The target was a bacterial metallothionein: MQTILKSEITCPACGYKKEENMPTNACQFFYECKDCKIVLKPKEGDCCVYCSYGTVPCPPIQQNKSCC

The starting antibody Fv, numbered sequentially along each chain, was: VH: EVQLVESGGGLVQPGGSLRLSCAASGFTIRNYSMNWVRQAPGKGLEWVGEINVFVPPITTHYAESVKGRFTISRDDSKNSLYLQMNSLKTEDTAVYYCARVDLIEDPPGNFLVTFDPWGQGTTVTVSS VL: DIVMTQTPLSLSVTPGQPASISCKSSQSLLRSNGNTFLNWVLQKPGQSPQRLIYEVSKRFSGVPDRFSGSGSGTDFTLKISRVEAEDVGVYYCMQNLENPTFGQGTKLEIK

In silico complex, binder last:
């Protein structure tokens, strides 16, 4: 029912964790790690970086099951 | 092919305003971070600012020398980047380049950023 | 801002001889995952800048292997093993760990 907007993303390259406010009507495909500055993309089969590396999938996936 | 073409340069008096354009072709500007870099006559390269699309939300950042006077924007429908320059000073005289942030996967799973391509530049002269 | 300092600011080199350019950053460009955010850019006469080397030592496609980069942390070097006429231009080191900054540039000329 309710969409969760906060997700803690963990960088797979350096382990840095950051809580982000996810976009509500878009998917984040490329994401710059705040600490190590590597740009991430989703794992194969995942729609957005939050689906791959976050604690909560992006809002569109929570609601529709389709990639953005 | 992938190209950037700057325009809008010219002669302007101190205190004036000018808007530069950077037209992109061969890629969708919406998907890439973009930068402005300038080069004063006979001088080196100086970063001016960026629009960063790899962060939520999309943000702009500026060099201290232009902060508060310059504004970066884009128009996705025209596939174009803009630099609005206000309160111009003589030290803003330069060739202005736009540059795309390209992503280099090396090693697999790691993306580093570089500037490619660069446009040809457009000349701004601020003089009485 | 991270200050990038290049030396020398000008080089005049006999064709076929080596050239070396030093770059120092005001703080480490090394991050926790092992990446170092140091790049080299070349601006040939009358042209826009073009990328040359990323990650200290890695050449972009089309860059001849006579160009080599080295260094770590805050001290970096670009070497050209045998300078050719096409190598003339201004070489900049640049960091992109944060808001990008460039060295002052090193002008390479053939003597």
């Amino acid at each position: 029912m309710q969409t969760i907007l906060k997700s803690e993303i963990t960088c797979p390259a350096c382990g840095y964790k950051k809580e982000e406010n996810m976009p509500t009507n878009a998917c984040q495909f490329f994401y710059e790690c705040k600490d190590c500055k590597i740009v991430l993309k989703p794992k194969e089969g995942d729609c957005c970086v939050y689906c791959s590396y976050g604690t909560v999938p992006c809002p569109p996936i929570q609601q529709n099951k389709s990639c953005c | 092919e992938v190209q950037l073409v700057e325009s809008g340069g010219g002669l302007v008096q101190p205190g004036g305003s000018l808007r530069l354009s950077c037209a992109a072709s061969g890629f969708t500007i919406r998907n890439y971070s973009m930068n402005w870099v300038r080069q004063a006559p006979g001088k080196g390269l100086e970063w001016v600012g960026e629009i960063n699309v790899f962060v939520p939300p999309i943000t702009t950042h500026y060099a201290e020398s232009v902060k508060g006077r310059f504004t970066i924007s884009r128009d996705d429908s025209k596939n174009s980047l803009y630099l609005q320059m206000n309160s111009l000073k003589t030290e803003d005289t330069a060739v202005y380049y736009c540059a795309r942030v390209d992503l280099i996967e090396d090693p697999p799973g790691n993306f580093l950023v570089t500037f490619d391509p660069w446009g040809q530049g457009t000349t701004v002269t601020v003089s009485s | 801002d991270i200050v990038m300092t290049q030396t020398p600011l000008s080089l005049s080199v006999t064709p076929g001889q080596p050239a070396s350019i030093s770059c120092k950053s005001s703080q480490s460009l090394l991050r926790s995952n092992g990446n170092t955010f140091l790049n080299w850019v070349l601006q040939k006469p009358g042209q826009s800048p073009q990328r040359l080397i990323y990650e200290v030592s890695k050449r972009f496609s089309g860059v001849p292997d006579r160009f080599s980069g080295s260094g770590s942390g805050t001290d970096f070097t670009l070497k050209i093993s045998r300078v050719e006429a096409e190598d003339v231009g201004v070489y900049y080191c640049m960091q992109n760990l944060e808001n990008p900054t460039f060295g002052q540039g090193t002008k390479l000329e053939i003597k």

All structures and effects on binding described here came from computation rather than measurement.

## Trial 1: VL 33 and 37

VL Asn33→Leu/Phe37→Ile changed two CDR-L1 residues: the asparagine lay against target Ala13 and Cys36, and the phenylalanine against target Lys37. Computed binding went down sharply, and the starting design remained the parent sequence. The variant could not be placed reliably on the target, so no new contacts were available to explain the loss.

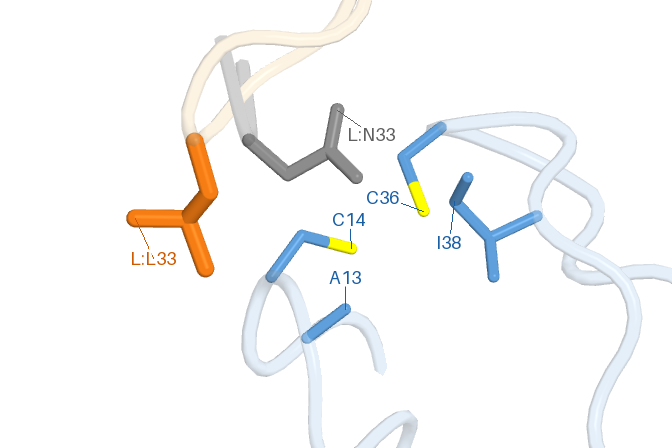
VL Asn33→Leu, overlaid on the earlier design's pose, with the old side chain gray, the new one orange, and target Ala13, Cys14, Cys36 and Ile38 blue. The close-ups each come from a single predicted structure, whose polar contacts are dashed; some don't hold up in repeat predictions, and the text doesn't count them.

## Trial 2: VH 56 and VL 32

VH Pro56→Leu/VL Ser32→Arg replaced a CDR-H2 proline resting on target Glu20 and Tyr31, and a CDR-L1 serine hydrogen-bonded to target Asp35. The pair ranked worse and was dropped. Its pose was uncertain, but losing proline's rigidity or crowding the serine's site could have contributed.

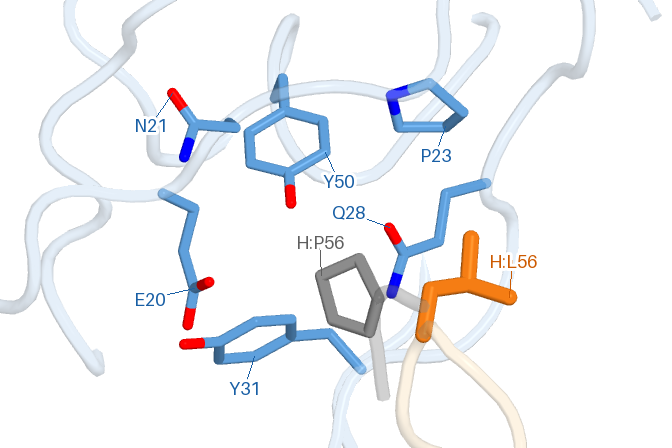
VH Pro56→Leu near target Glu20, Pro23 and Tyr31.

## Trial 3: VH 54 and VL 35

In VH Phe54→Met/VL Asn35→Phe, the original CDR-H2 phenylalanine contacted target Phe30 and shared a backbone hydrogen bond with target Glu32, while the CDR-L1 asparagine only grazed target Ile38. The calculation disfavored the variant, and the parent sequence stood. No dependable complex emerged, leaving the loss of ring-to-ring packing as only a possible cause.

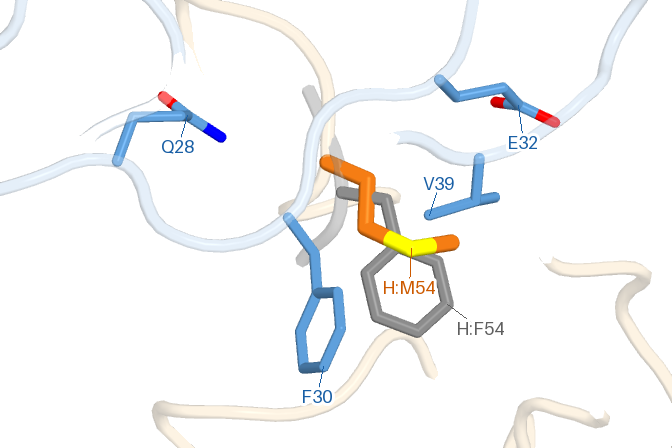
VH Phe54→Met beside target Phe30, Glu32 and Val39.

## Trial 4: VH 111 and VL 32

VH Phe111→Thr/VL Ser32→Arg combined the serine mutation from trial 2 with one in CDR-H3. There the phenylalanine lay against target Val39 and Lys41, sharing a backbone hydrogen bond with the valine. The mutations were predicted to impair binding severely and were discarded. Although the pose was unresolved, threonine was plausibly too small to replace the ring.

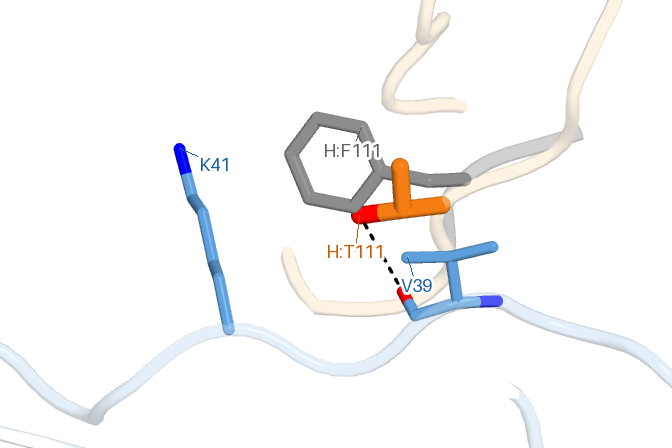
VH Phe111→Thr with target Val39 and Lys41.

## Trial 5: VH 113 and VL 33

VH Val113→Lys/VL Asn33→Ser altered a CDR-H3 valine that scarcely reached target Val39, and the asparagine beside target Ala13 and Cys36. Computed binding went up greatly, and this variant became the parent sequence.

The lysine formed a salt bridge with target Glu32 and leaned on target Val39, while the serine retained contact with target Cys36. Lysine's long hydrocarbon stem and charged tip probably suited this mixed hydrophobic and acidic patch, although neither mutation was tested alone.

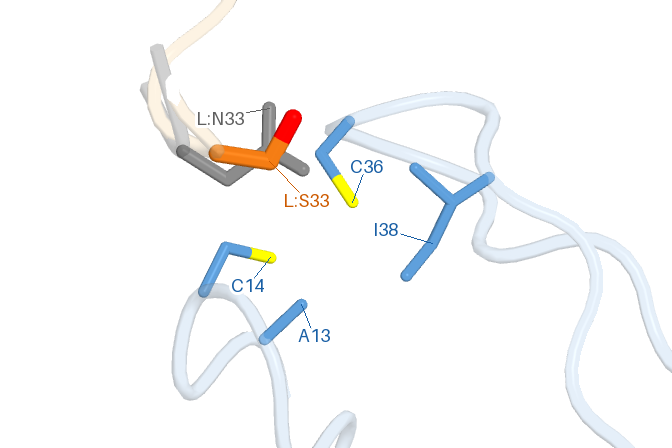
VL Asn33→Ser near target Ala13, Cys14 and Cys36.

## Trial 6: VH 30 and 109

VH Arg30→Ser/Gly109→Glu involved a CDR-H1 arginine without lasting target contact and a CDR-H3 glycine that skimmed target Val39, Leu40 and Lys41. The ranking hardly moved, so the parent sequence was retained. The serine made no stable contact and the glutamate only brushed target Val39, suggesting that both were peripheral.

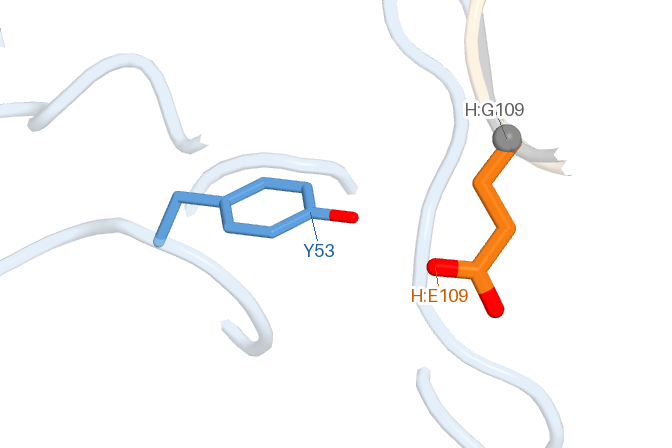
VH Gly109→Glu with target Tyr53.

## Trial 7: VL 32 and 97

Before VL Ser32→Gly/Leu97→Arg, the serine had only marginal contact with target Cys14, Asp35 and Cys36 in the current parent sequence, and the CDR-L3 leucine rested against target Lys37. Predicted binding was essentially unchanged, and neither mutation was kept.

The glycine just reached target Cys14, and the new arginine grazed target Lys37. VL Arg31 lost its salt bridge to target Asp35 and settled against the like-charged target Lys37. The contacts did not explain why this cost so little.

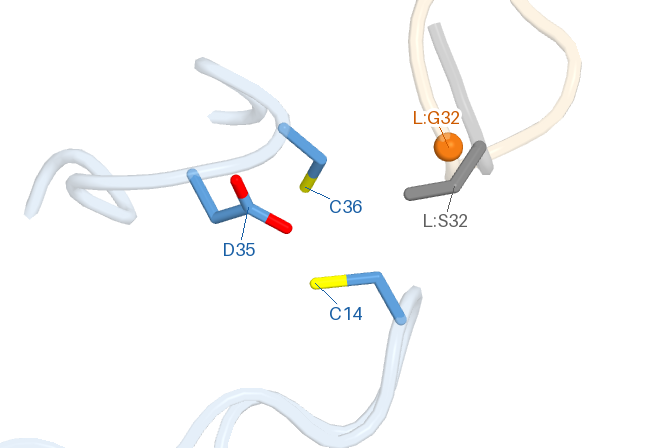
VL Ser32→Gly beside target Cys14, Asp35 and Cys36.

## Trial 8: VH 111 and VL 37

VH Phe111→Arg/VL Phe37→Arg exchanged two rings, the first touching target Phe30, Val39 and Lys41, the second target Lys37. This variant ranked far worse and was set aside. It had no trustworthy pose, but replacing aromatic packing with positive charge beside two target lysines was a likely liability.

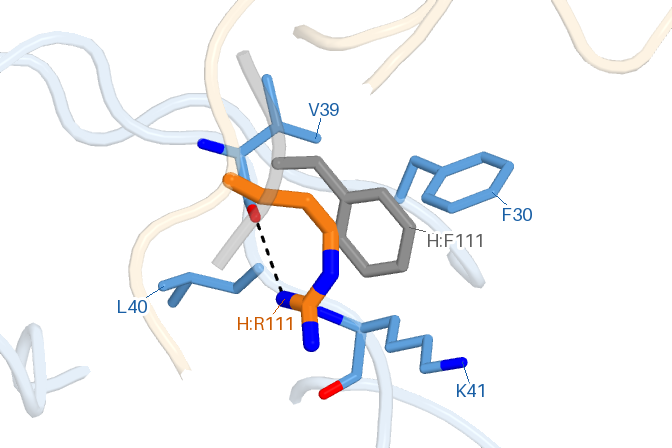
VH Phe111→Arg near target Phe30, Val39 and Lys41.

## Trial 9: VH 54 and 113

VH Phe54→Tyr/Lys113→Thr changed the ring against target Phe30 and Val39, and the lysine paired with target Glu32. Computed binding went down, leaving the parent sequence in place.

Tyrosine preserved the target Phe30 contact and the backbone bond to target Glu32, but not the packing against target Val39. Threonine could not form the salt bridge, and VH Val53 lost a backbone hydrogen bond to target Gln28. The missing charge pair was a plausible cause, consistent with trial 5.

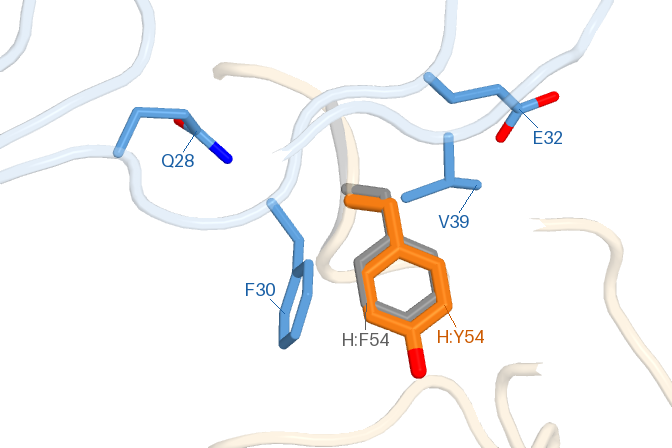
VH Phe54→Tyr with target Gln28, Phe30, Glu32 and Val39.

## Trial 10: VH 103 and 109

VH Leu103→Met/Gly109→Met replaced a CDR-H3 leucine seated on target Phe30 and Val39, and the glycine skirting target Val39 to Lys41. The pair was disfavored by the calculation and not carried forward. VH Met103 touched the same partners as leucine, and VH Met109 reached target Pro12, so the contacts offered no clear explanation.

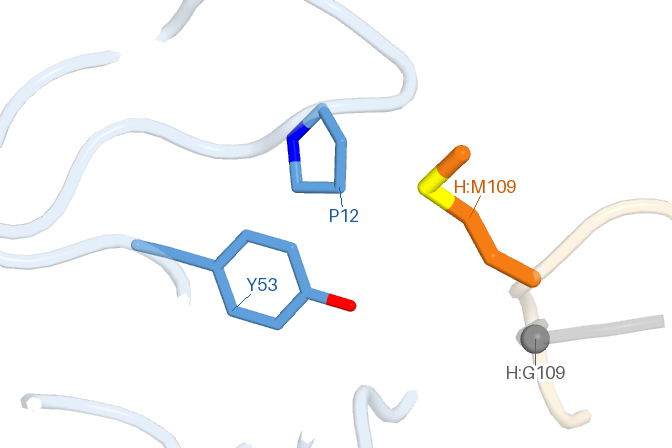
VH Gly109→Met near target Pro12 and Tyr53.

## Trial 11: VH 109 and VL 37

VH Gly109→Phe/VL Phe37→Asp changed the same lightly engaged glycine and the ring against target Lys37. A large drop in computed binding followed, and the parent sequence stayed.

The new phenylalanine met target Pro12 and Ala13, but the aspartate found no lasting partner. VL Leu97 left target Lys37, and VL Arg31 traded its bonds to target Asp35 for contacts with target Cys36 and Lys37. This suggested that an opposite charge could not substitute for a ring against that lysine, though the VH mutation may also have hurt.

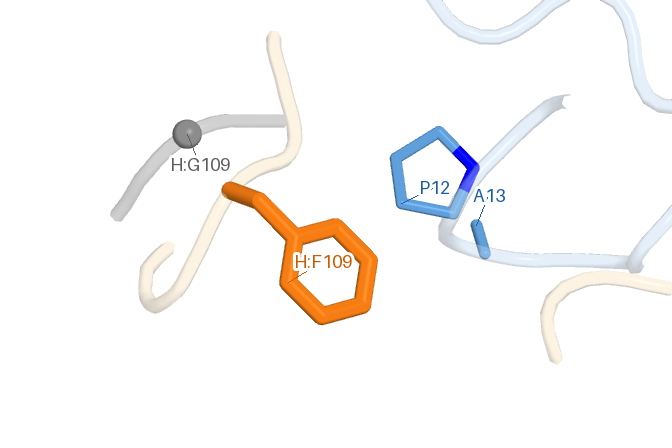
VH Gly109→Phe beside target Pro12 and Ala13.

## Trial 12: VH 107 and 110

In CDR-H3, VH Pro107→Arg/Asn110→Leu replaced a proline with no persistent target contact and an asparagine lying against target Ile38. The mutations were predicted to improve binding, and both entered the parent sequence.

Leucine spanned target Ala13 and Ile38, while arginine only brushed the alanine. VH Gly109 gained a backbone hydrogen bond with target Lys41, although VL Leu97 lost contact with target Lys37. A better hydrophobic match, a shift in the loop, or both could have accounted for the gain.

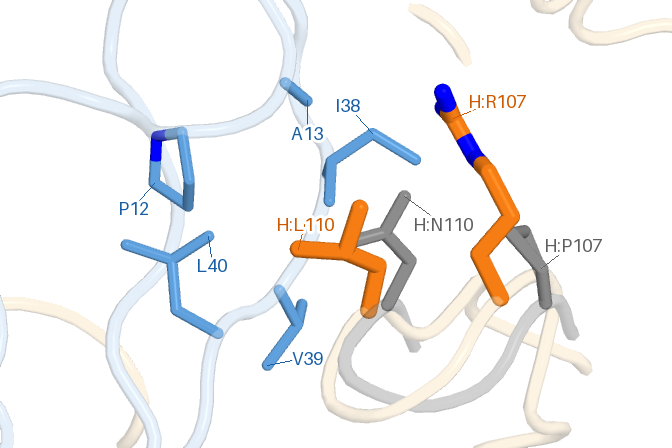
VH Pro107→Arg/Asn110→Leu with target Pro12, Ala13 and Ile38.

## Trial 13: VH 55 and 110

VH Val55→Thr/Leu110→Phe altered a CDR-H2 valine at the fringe of target Gln28, Glu32 and Lys34, and the leucine on target Ala13 and Ile38. The variant ranked about level with the parent sequence and was not adopted.

Threonine grazed target Gln28, phenylalanine added target Pro12 and Leu40 to leucine's partners, and VL Leu97 regained target Lys37. The patch apparently had room for a ring without rewarding the extra bulk.

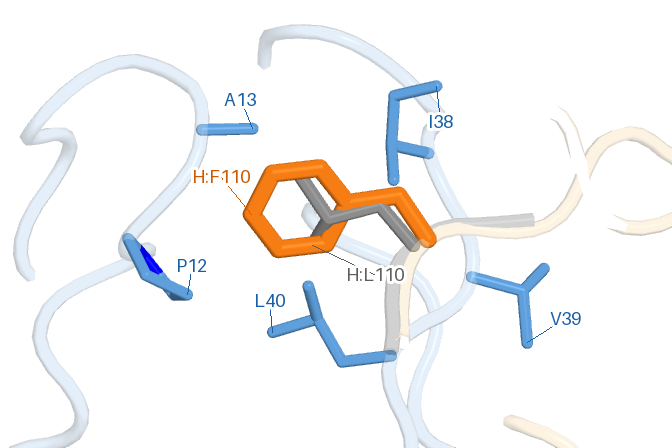
VH Leu110→Phe among target Pro12, Ala13, Ile38 and Leu40.

## Trial 14: VH 111 and VL 33

VH Phe111→Tyr/VL Ser33→Asn modified the ring on target Phe30, Val39 and Lys41, and returned the serine beside target Cys36 to asparagine. The calculation showed no clear preference, so the parent sequence was kept.

Tyrosine lost target Phe30 but held the other contacts and the backbone bond, while asparagine recovered target Ala13. Both exchanges seemed tolerated. Unless their effects cancelled, this pointed to VH Lys113 as the main contributor in trial 5.

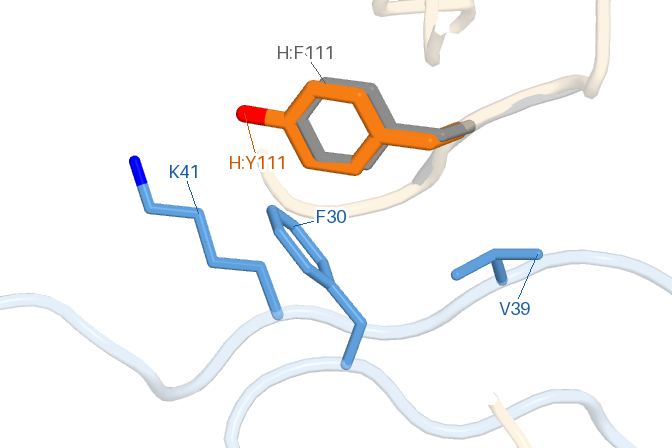
VH Phe111→Tyr beside target Phe30, Val39 and Lys41.

## Trial 15: VH 56 and 106

VH Pro56→Tyr/Asp106→Ile replaced the proline on target Glu20 and Tyr31, and a CDR-H3 aspartate lacking stable target contact. Computed binding went up, and both mutations were carried forward.

Tyrosine lay against target Met22 and Pro23, while isoleucine just reached target Ile38. VL Ser32 regained its hydrogen bond to target Asp35 and VL Leu97 its contact with target Lys37, but VH Asn52 lost its hydrogen bond to target Glu32. A broad ring may have covered this nonpolar loop better than proline or the leucine of trial 2, though its effect was not isolated.

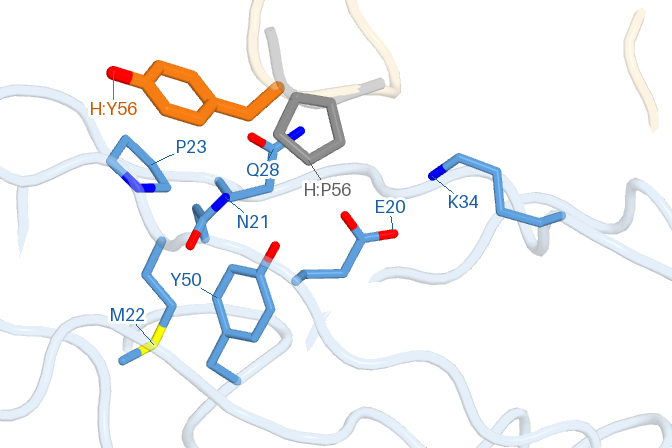
VH Pro56→Tyr near target Glu20, Met22 and Pro23.

## Final design

The trial 15 variant was the best overall and ranked far better than the start. It carried VH Pro56→Tyr/Asp106→Ile/Pro107→Arg/Asn110→Leu/Val113→Lys and VL Asn33→Ser, and its interface was predicted with confidence.

Final sequence: VH: EVQLVESGGGLVQPGGSLRLSCAASGFTIRNYSMNWVRQAPGKGLEWVGEINVFVYPITTHYAESVKGRFTISRDDSKNSLYLQMNSLKTEDTAVYYCARVDLIEIRPGLFLKTFDPWGQGTTVTVSS VL: DIVMTQTPLSLSVTPGQPASISCKSSQSLLRSSGNTFLNWVLQKPGQSPQRLIYEVSKRFSGVPDRFSGSGSGTDFTLKISRVEAEDVGVYYCMQNLENPTFGQGTKLEIK

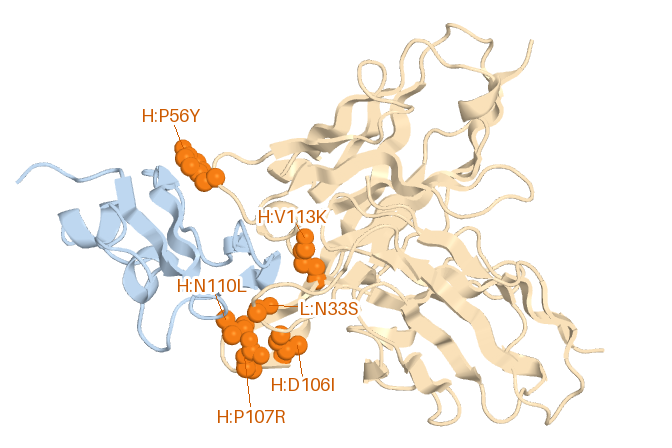
The final complex, with the target pale blue, the binder pale orange and side chains that differ from the start as orange spheres.

## What the predictions favored

The predictions favored hydrophobic cover over the target's Lys37 to Leu40 strand and nearby Phe30: phenylalanine at VH 54 and VL 37, phenylalanine or tyrosine at VH 111, leucine at VH 103, and leucine or phenylalanine at VH 110. VH Tyr56 extended this cover to target Met22 and Pro23. VH Lys113 and VL Arg31 supplied positive charges for target Glu32 and Asp35, while the backbones of VH 54, 111 and 109 paired with target Glu32, Val39 and Lys41, respectively.

The calculation most strongly disfavored variants that removed the ring at VH 111 or VL 37, whether for a smaller or a charged side chain. Variants with threonine at VH 113 or a bulky hydrophobic residue at VH 109 also ranked worse. Because every trial paired two mutations, these preferences at single positions remained inferences.